The target was a TlpA family protein disulfide reductase from Chryseobacterium, possibly a single domain of it: MGTHFPIENYKNSEGKNFNSNDLKGKISFINFWSTHCEPCLEELPYLNKLKELSGETINFIAITYDSKEKVDQFLTKKPFNFQHITDSGQELKSYFTLLRNPMTFIVDKNGNIQEITGTIEETKFEILQKIVKESF

The starting design was a helical minibinder of 76 residues: NARERYYRHLREIKRRLKSPSFRRRAIRVLAENAENVDSVEELVRQLEGLSDDEIIEFIRDNFNREDLEEVVKKLQ

The site lay around the target's T35, H36, C37, E38 and P39, with acidic E42 nearby. It also took in Y65, the lysines K70 and K93, and a stretch running from hydrophobic L98 to R100 and N101. Every structure and binding effect here was computed, not measured, and could be mistaken. In each round, a script made substitutions in the running best binder.

## Round 1

We began with R3N, E35D and E57Q. Binder R3 had formed a salt bridge with target E42, and binder E57 another with target R100. In a loop, binder E35 had rested on the target's H36 and Y65.

Per the model, the trio probably boosted affinity, and it became the running best. N3 made no lasting contact, while Q57 lay against target R100. The shorter D35 kept its packing and paired with target K70, despite sitting near acidic D66. That pairing may have helped, though three simultaneous changes left the credit uncertain.

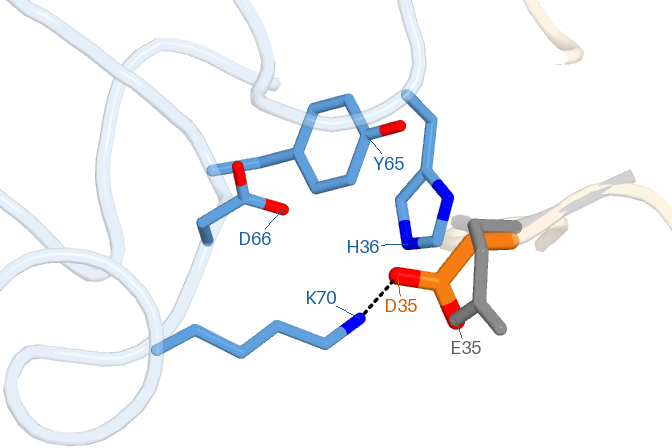
E35D beside target H36, Y65, D66 and K70, with the old side chain gray, the new one orange and target residues blue. Throughout, dashed lines are the polar contacts of just the one model drawn; the description keeps to bonds found in a majority of the models.

## Round 2

Next came Y6F, D35E and Q46K. Binder Y6 had leaned on target E38, and D35 had held target K70. Binder Q46, in helix 3, had hydrogen-bonded to the target's Y95 backbone and touched its F96 and L98.

The predicted effect on binding was strongly detrimental. F6 and E35 retained the E38 and K70 contacts, but K46 only grazed target Y95, and binder R60 lost its bonds to target E38 and E42. A charged lysine plausibly suited the hydrophobic patch poorly.

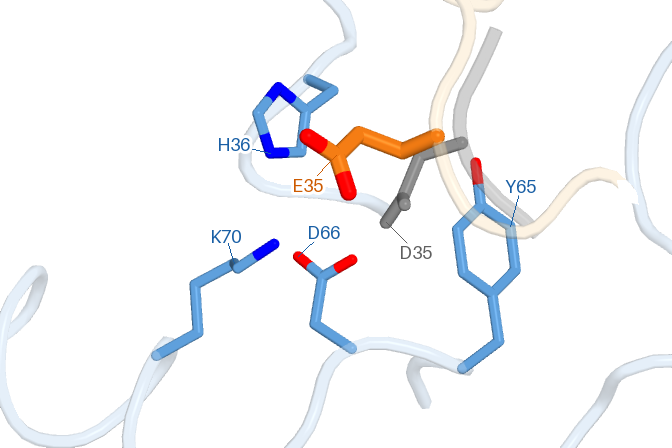
D35E with target H36, Y65, D66 and K70.

## Round 3

This round combined Y6V, Y7F and Q57I. The two helix 1 tyrosines had met target E38 and, faintly, E42, while binder Q57 had lain against target R100.

With these substitutions, the binder was predicted to hold the target far less firmly. It could not be placed reliably, so its contacts were unknown. All three changes removed polar groups facing charged residues, which may have mattered.

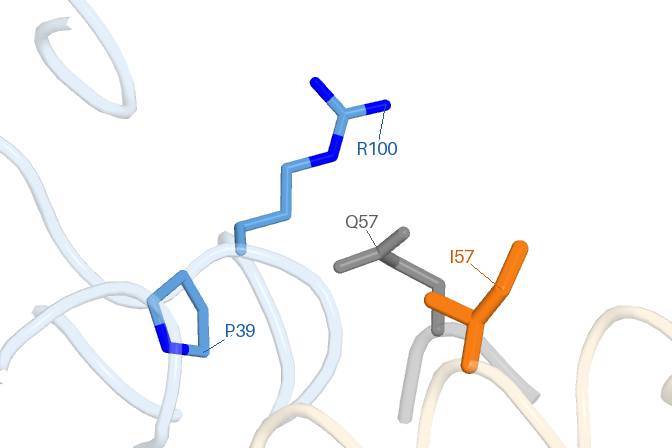
Q57I with target P39 and R100.

## Round 4

Here we had R60K, F63L and R65K. Binder R60 had bonded to the target's E38 backbone, touched P39 and formed a salt bridge with E42. Binder F63 had paired backbones with target H36, and binder R65 had gripped target E38.

Predicted binding went down sharply. Of those contacts, only the bridge to target E42 disappeared. Lysine keeps arginine's charge but has less reach and fewer hydrogen-bond donors, a possible explanation at position 60.

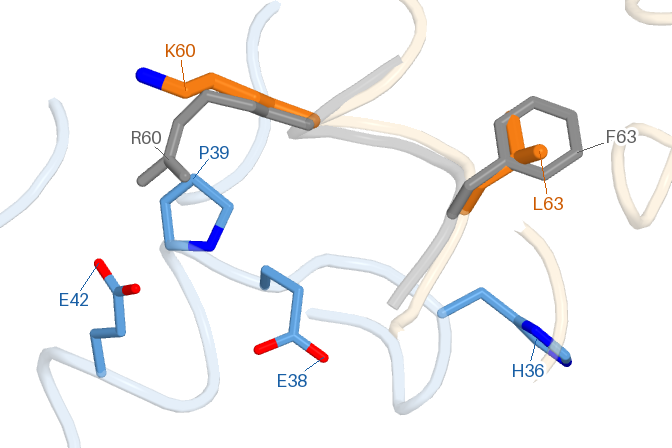
R60K and F63L with target H36, E38, P39 and E42.

## Round 5

The substitutions were Y6T, E42A and R65K. Binder Y6 and R65 had both contacted target E38, and the binder's own E42 had rested on target F96.

The model suggested much lower affinity. T6 and A42 no longer touched the target steadily, and K65 kept only its salt bridge. The smaller side chains probably left too little surface in contact.

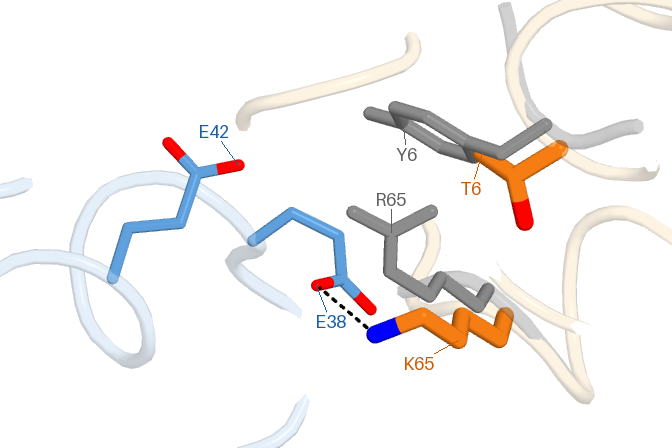
R65K and Y6T with target E38 and E42.

## Round 6

Then came N36Q, E42I and N64K. Binder N36 had met target Y65 and K93, and binder E42 had touched target F96. Binder N64 had hydrogen-bonded to the backbones of target T35 and H36.

The computed effect was heavily unfavorable, and no dependable bound structure emerged. Both asparagines sat in loops, where longer side chains may have fitted badly.

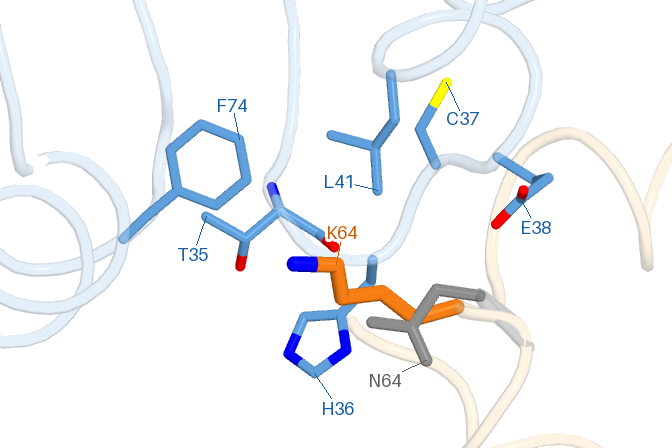
N64K laid onto the earlier design's pose, with target T35, H36, E38 and L41.

## Round 7

This round paired D61N with R65K. Binder D61, in helix 4, had formed a salt bridge with target R100 and touched N101. Binder R65 had held target E38 through packing, a backbone hydrogen bond and a salt bridge.

With this pair, the modelled binder held the target more firmly, and it became the running best. K65 preserved all three interactions. N61 gave up target R100 and hydrogen-bonded through its backbone to N101. A neutral amide may have settled better there, since burying a charge is costly, but neither substitution was tried alone.

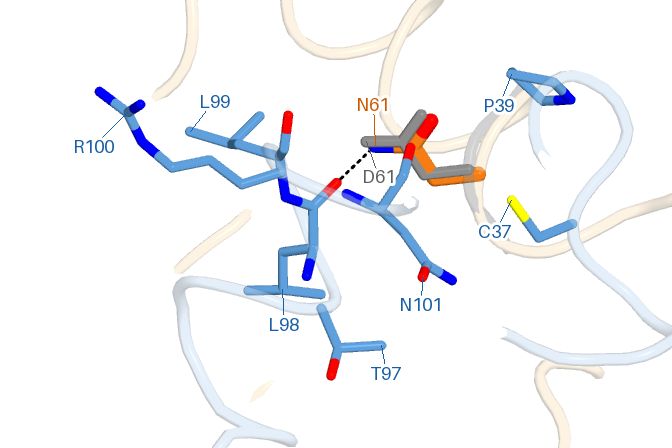
D61N with target C37, P39, L98, R100 and N101.

## Round 8

We moved on to L50I, F58I and R60F. Binder L50 had made no regular target contact, F58 had lain on target L98, and R60 had engaged target E38, P39 and E42.

Predicted binding fell steeply, with no trustworthy placement of the binder. Phenylalanine could not have paired with target E42, and the isoleucines may have disturbed the binder's own packing.

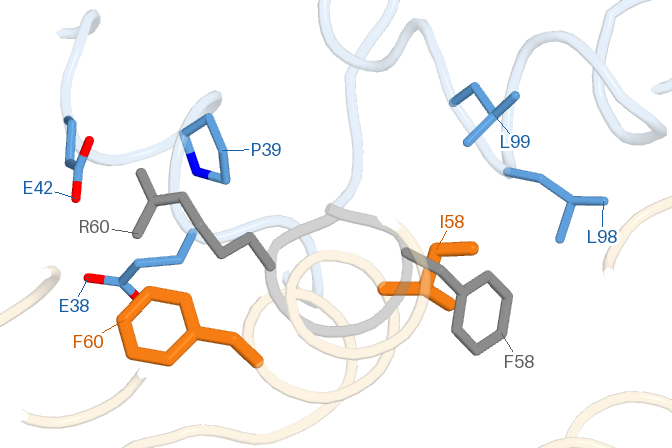
R60F and F58I laid onto the earlier design's pose, with target E38, P39, E42 and L98.

## Round 9

Next were Y6Q, R60Q and D67N. Binder Y6 had touched target E38, R60 had bridged to target E42, and D67, in helix 5, had hydrogen-bonded to target H36.

According to the model, affinity probably dropped a great deal. The bound arrangement was again too uncertain to read. Neutral amides might have been weak replacements for the two charged residues.

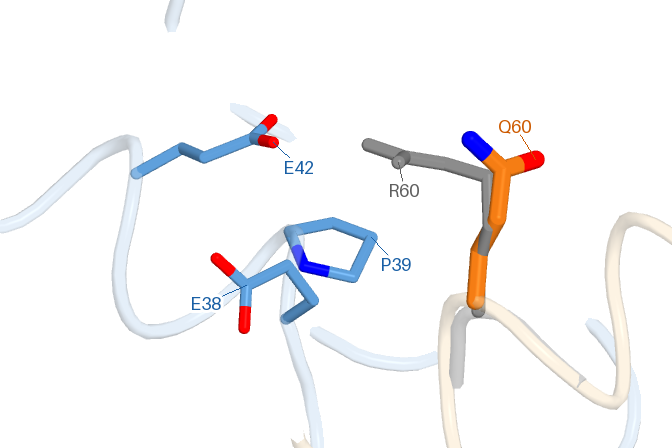
R60Q laid onto the earlier design's pose, with target E38, P39 and E42.

## Round 10

This time it was R60G and F63M. Binder R60 and F63 had paired backbones with target E38 and H36, respectively, and the arginine side chain had reached target P39 and E42.

The predicted effect was severely detrimental. Both backbone bonds survived, but glycine lost the P39 and E42 contacts. Backbone pairing alone was apparently insufficient, and glycine may also have loosened helix 4.

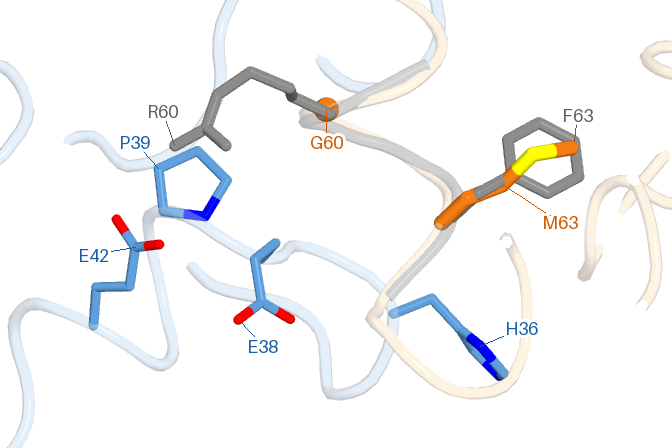
R60G and F63M with target H36, E38, P39 and E42.

## Round 11

Now came N61Y and D67R. Binder N61 had sat against target N101, and binder D67 had bonded to target H36.

With these two, the binder's predicted hold was far weaker. Yet Y61 spread across target P39, R100 and N101, and R67 still bonded to H36. The contacts did not explain the loss, although the added bulk or the charge reversal could have.

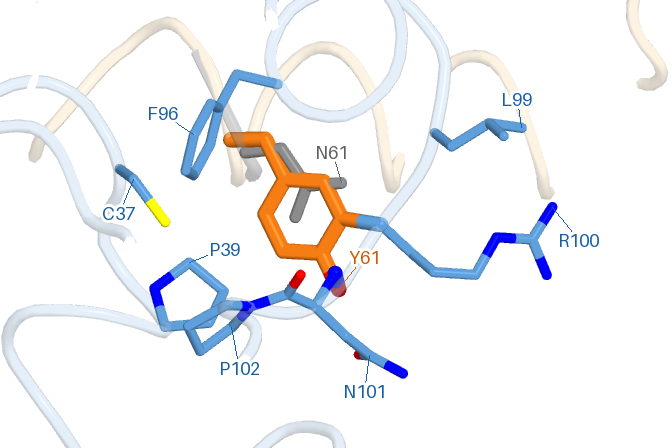
N61Y with target C37, P39, R100 and N101.

## Round 12

F63Y and N64K changed loop neighbors. Both original residues had paired backbones with target H36, and binder N64 had also bonded to the target's T35 backbone.

Computed binding went down a long way. The H36 pairings remained, but K64 lost the T35 bond. Asparagine's short amide likely suited that backbone better than a long, flexible lysine.

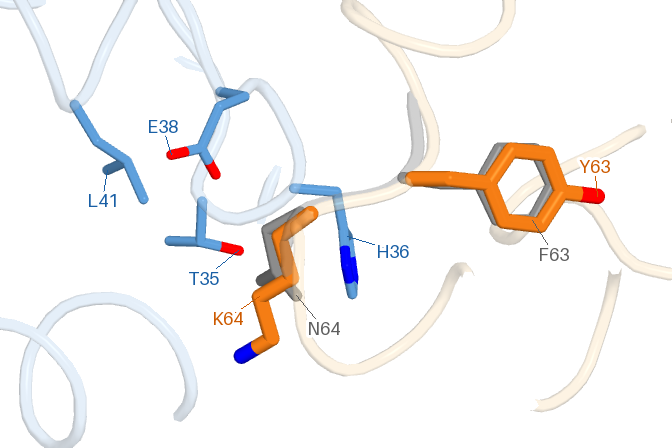
N64K and F63Y with target T35, H36, E38 and L41.

## Round 13

Here the pair was D38Q and F63M. Binder D38, in a loop, had formed a salt bridge with target K93, while binder F63 had met target H36 through its backbone.

The model indicated that affinity probably decreased. M63 kept the backbone bond, but neutral Q38 let go of the target. The missing charge pair was one plausible cause.

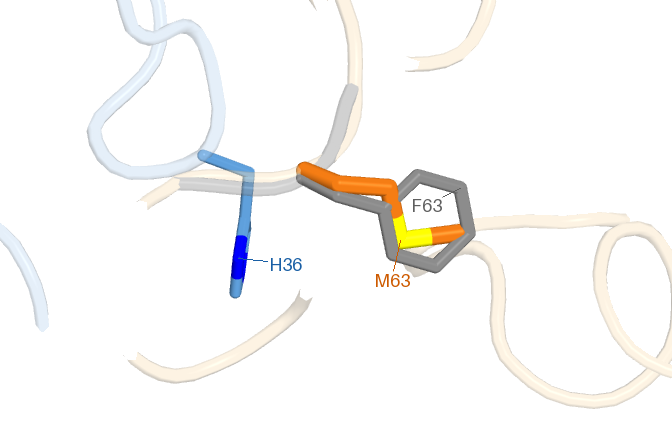
F63M with target H36.

## Round 14

This round brought R8K, P20R and D67Y. Binder R8 and P20, in helices 1 and 2, had no consistent target contacts, whereas D67 had bonded to target H36.

The effect on modelled binding was very unfavorable. K8 and R20 stayed clear of the target, and Y67 touched H36 without a hydrogen bond. That loss may have contributed, as might changes within the binder's fold.

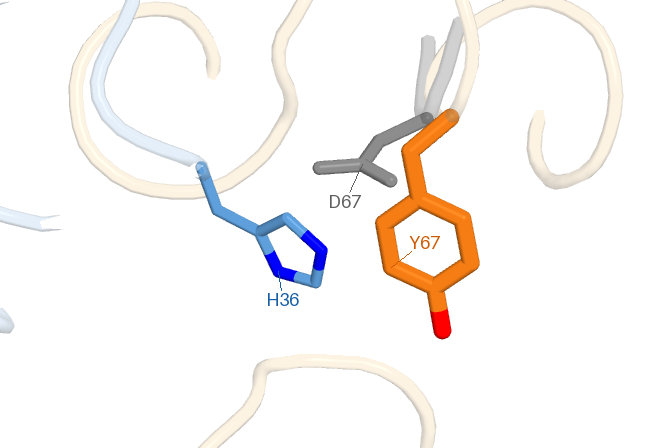
D67Y with target H36.

## Round 15

Next came F58A, R60P and F63L. Binder F58 had covered target L98, R60 had engaged target E38, P39 and E42, and F63 had bonded to target H36.

The resulting binder was expected to hold on much less firmly. A58 scarcely reached L98, binder Q46 left it too, and P60 lacked the E42 salt bridge. Uncovering the leucine probably hurt, and proline may have strained helix 4.

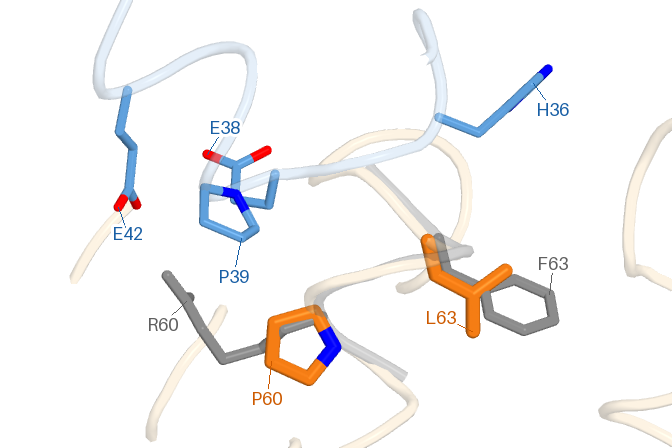
R60P and F63L with target H36, E38, P39 and E42.

## Round 16

We then had Y6L and L50I. Binder Y6 had leaned on target E38, and loop residue L50 had no lasting target contact.

Predicted binding declined sharply. L6 still touched E38 and I50 stayed away, but binder Y7 lost its hydrogen bond to target E42. A shift in helix 1 was possible, though the contacts explained little.

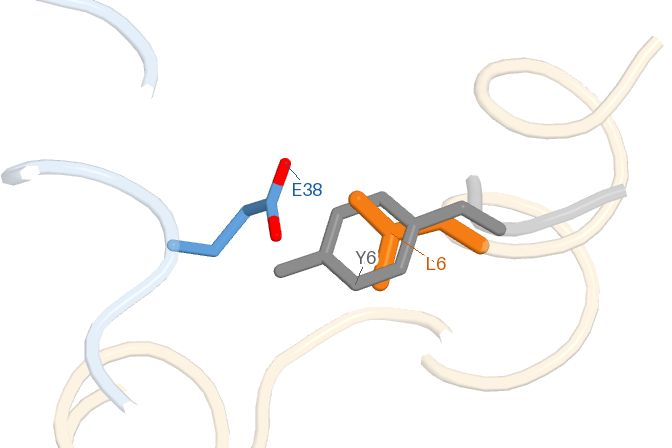
Y6L with target E38.

## Round 17

This round joined L50V and R60K. Binder L50 had stayed off the target, while R60 had contacted target E38, P39 and E42.

Per the model, the pair probably lowered affinity. V50 remained out of contact, and K60 kept E38 and P39 but again missed E42. Positive charge alone seemed insufficient, although the valine could have shared responsibility.

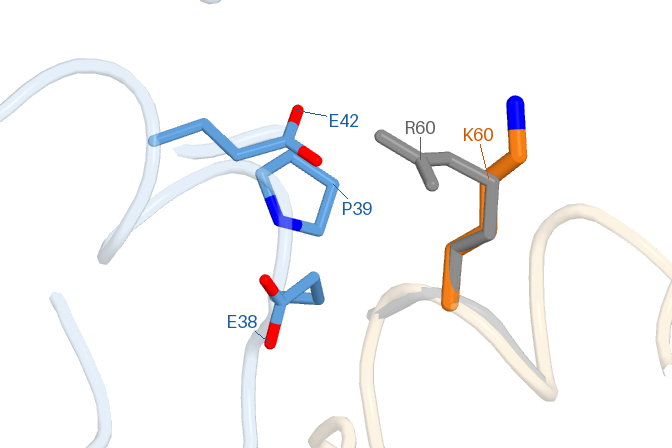
R60K with target E38, P39 and E42.

## Round 18

Then came N36F and D67H. Binder N36 had nestled against target Y65 and K93, and binder D67 had bonded to target H36.

The predicted effect was deeply detrimental. F36 kept K93 but left Y65, H67 only brushed H36, and binder D35 lost target K70. The bulky phenyl ring may have displaced the loop.

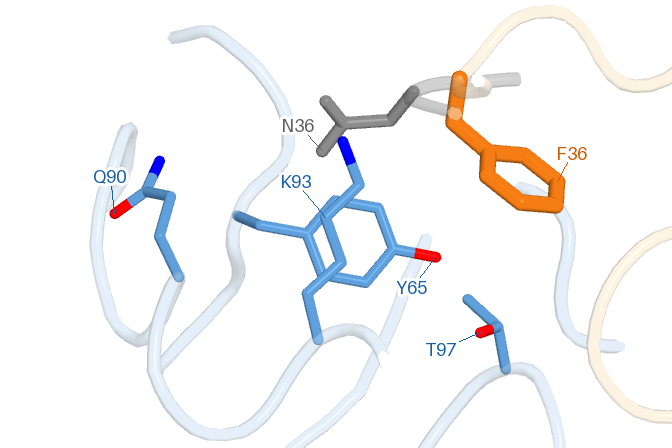
N36F with target Y65, Q90, K93 and T97.

## Round 19

Here we had R60E and N64S. Binder R60 had bridged to target E42, and binder N64 had bonded to target T35 and H36.

With these substitutions, the computed hold was much weaker. The backbone pairings persisted, but the E42 and T35 bonds vanished. Glutamate likely met repulsion from the acidic patch, and serine may have been too short.

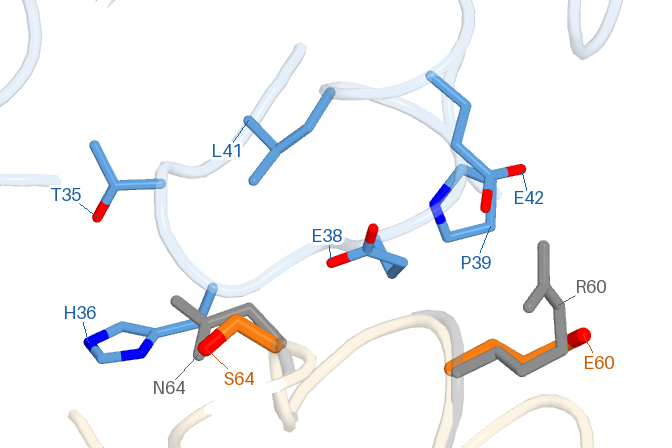
R60E and N64S with target T35, H36, E38, P39 and E42.

## What this target wanted

The best design overall came from round 7 and carried R3N, E35D, E57Q, D61N and R65K: NANERYYRHLREIKRRLKSPSFRRRAIRVLAENADNVDSVEELVRQLEGLSDDEIIQFIRNNFNKEDLEEVVKKLQ

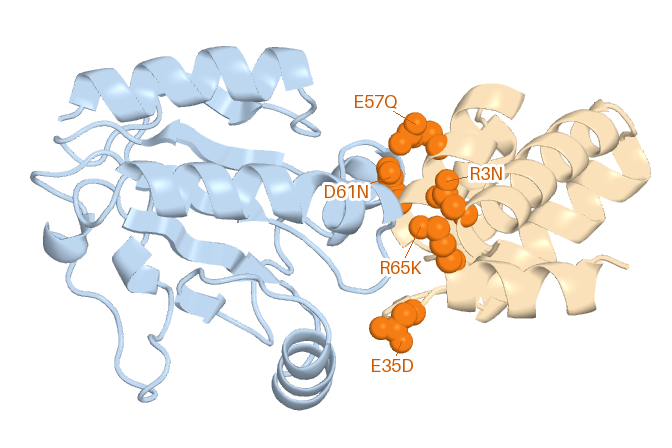
The final complex, with the target pale blue, the binder pale orange and side chains that differ from the start as orange spheres.

Its interface was predicted confidently, and its binding was predicted to exceed the starting design's. Because substitutions always came in groups, preferences at single positions remained inferences.

The predictions favored a binder backbone that paired with target H36 and E38 through positions 60, 63 and 64. Around it, they favored arginine at 60 for target E42, asparagine at 64 for T35, a positive residue at 65 for E38, and aspartate at 67 for H36. Phenylalanine at 63 seemed worth keeping, perhaps to support the binder's loop.

Farther out, they favored binder aspartates at 35 and 38 facing target K70 and K93, with a compact asparagine at 36. Binder Q46 and F58 covered target L98, and tyrosines at 6 and 7 met target E38 and E42. Near target R100 and N101, neutral amides at 57 and 61 served without salt bridges.

The predictions argued against replacing binder R60, even with lysine, against shrinking its aromatic residues, and against adding bulk at 36, 61, 64 or 67. They also cautioned against treating binder L50 as free to change merely because it lay off the interface.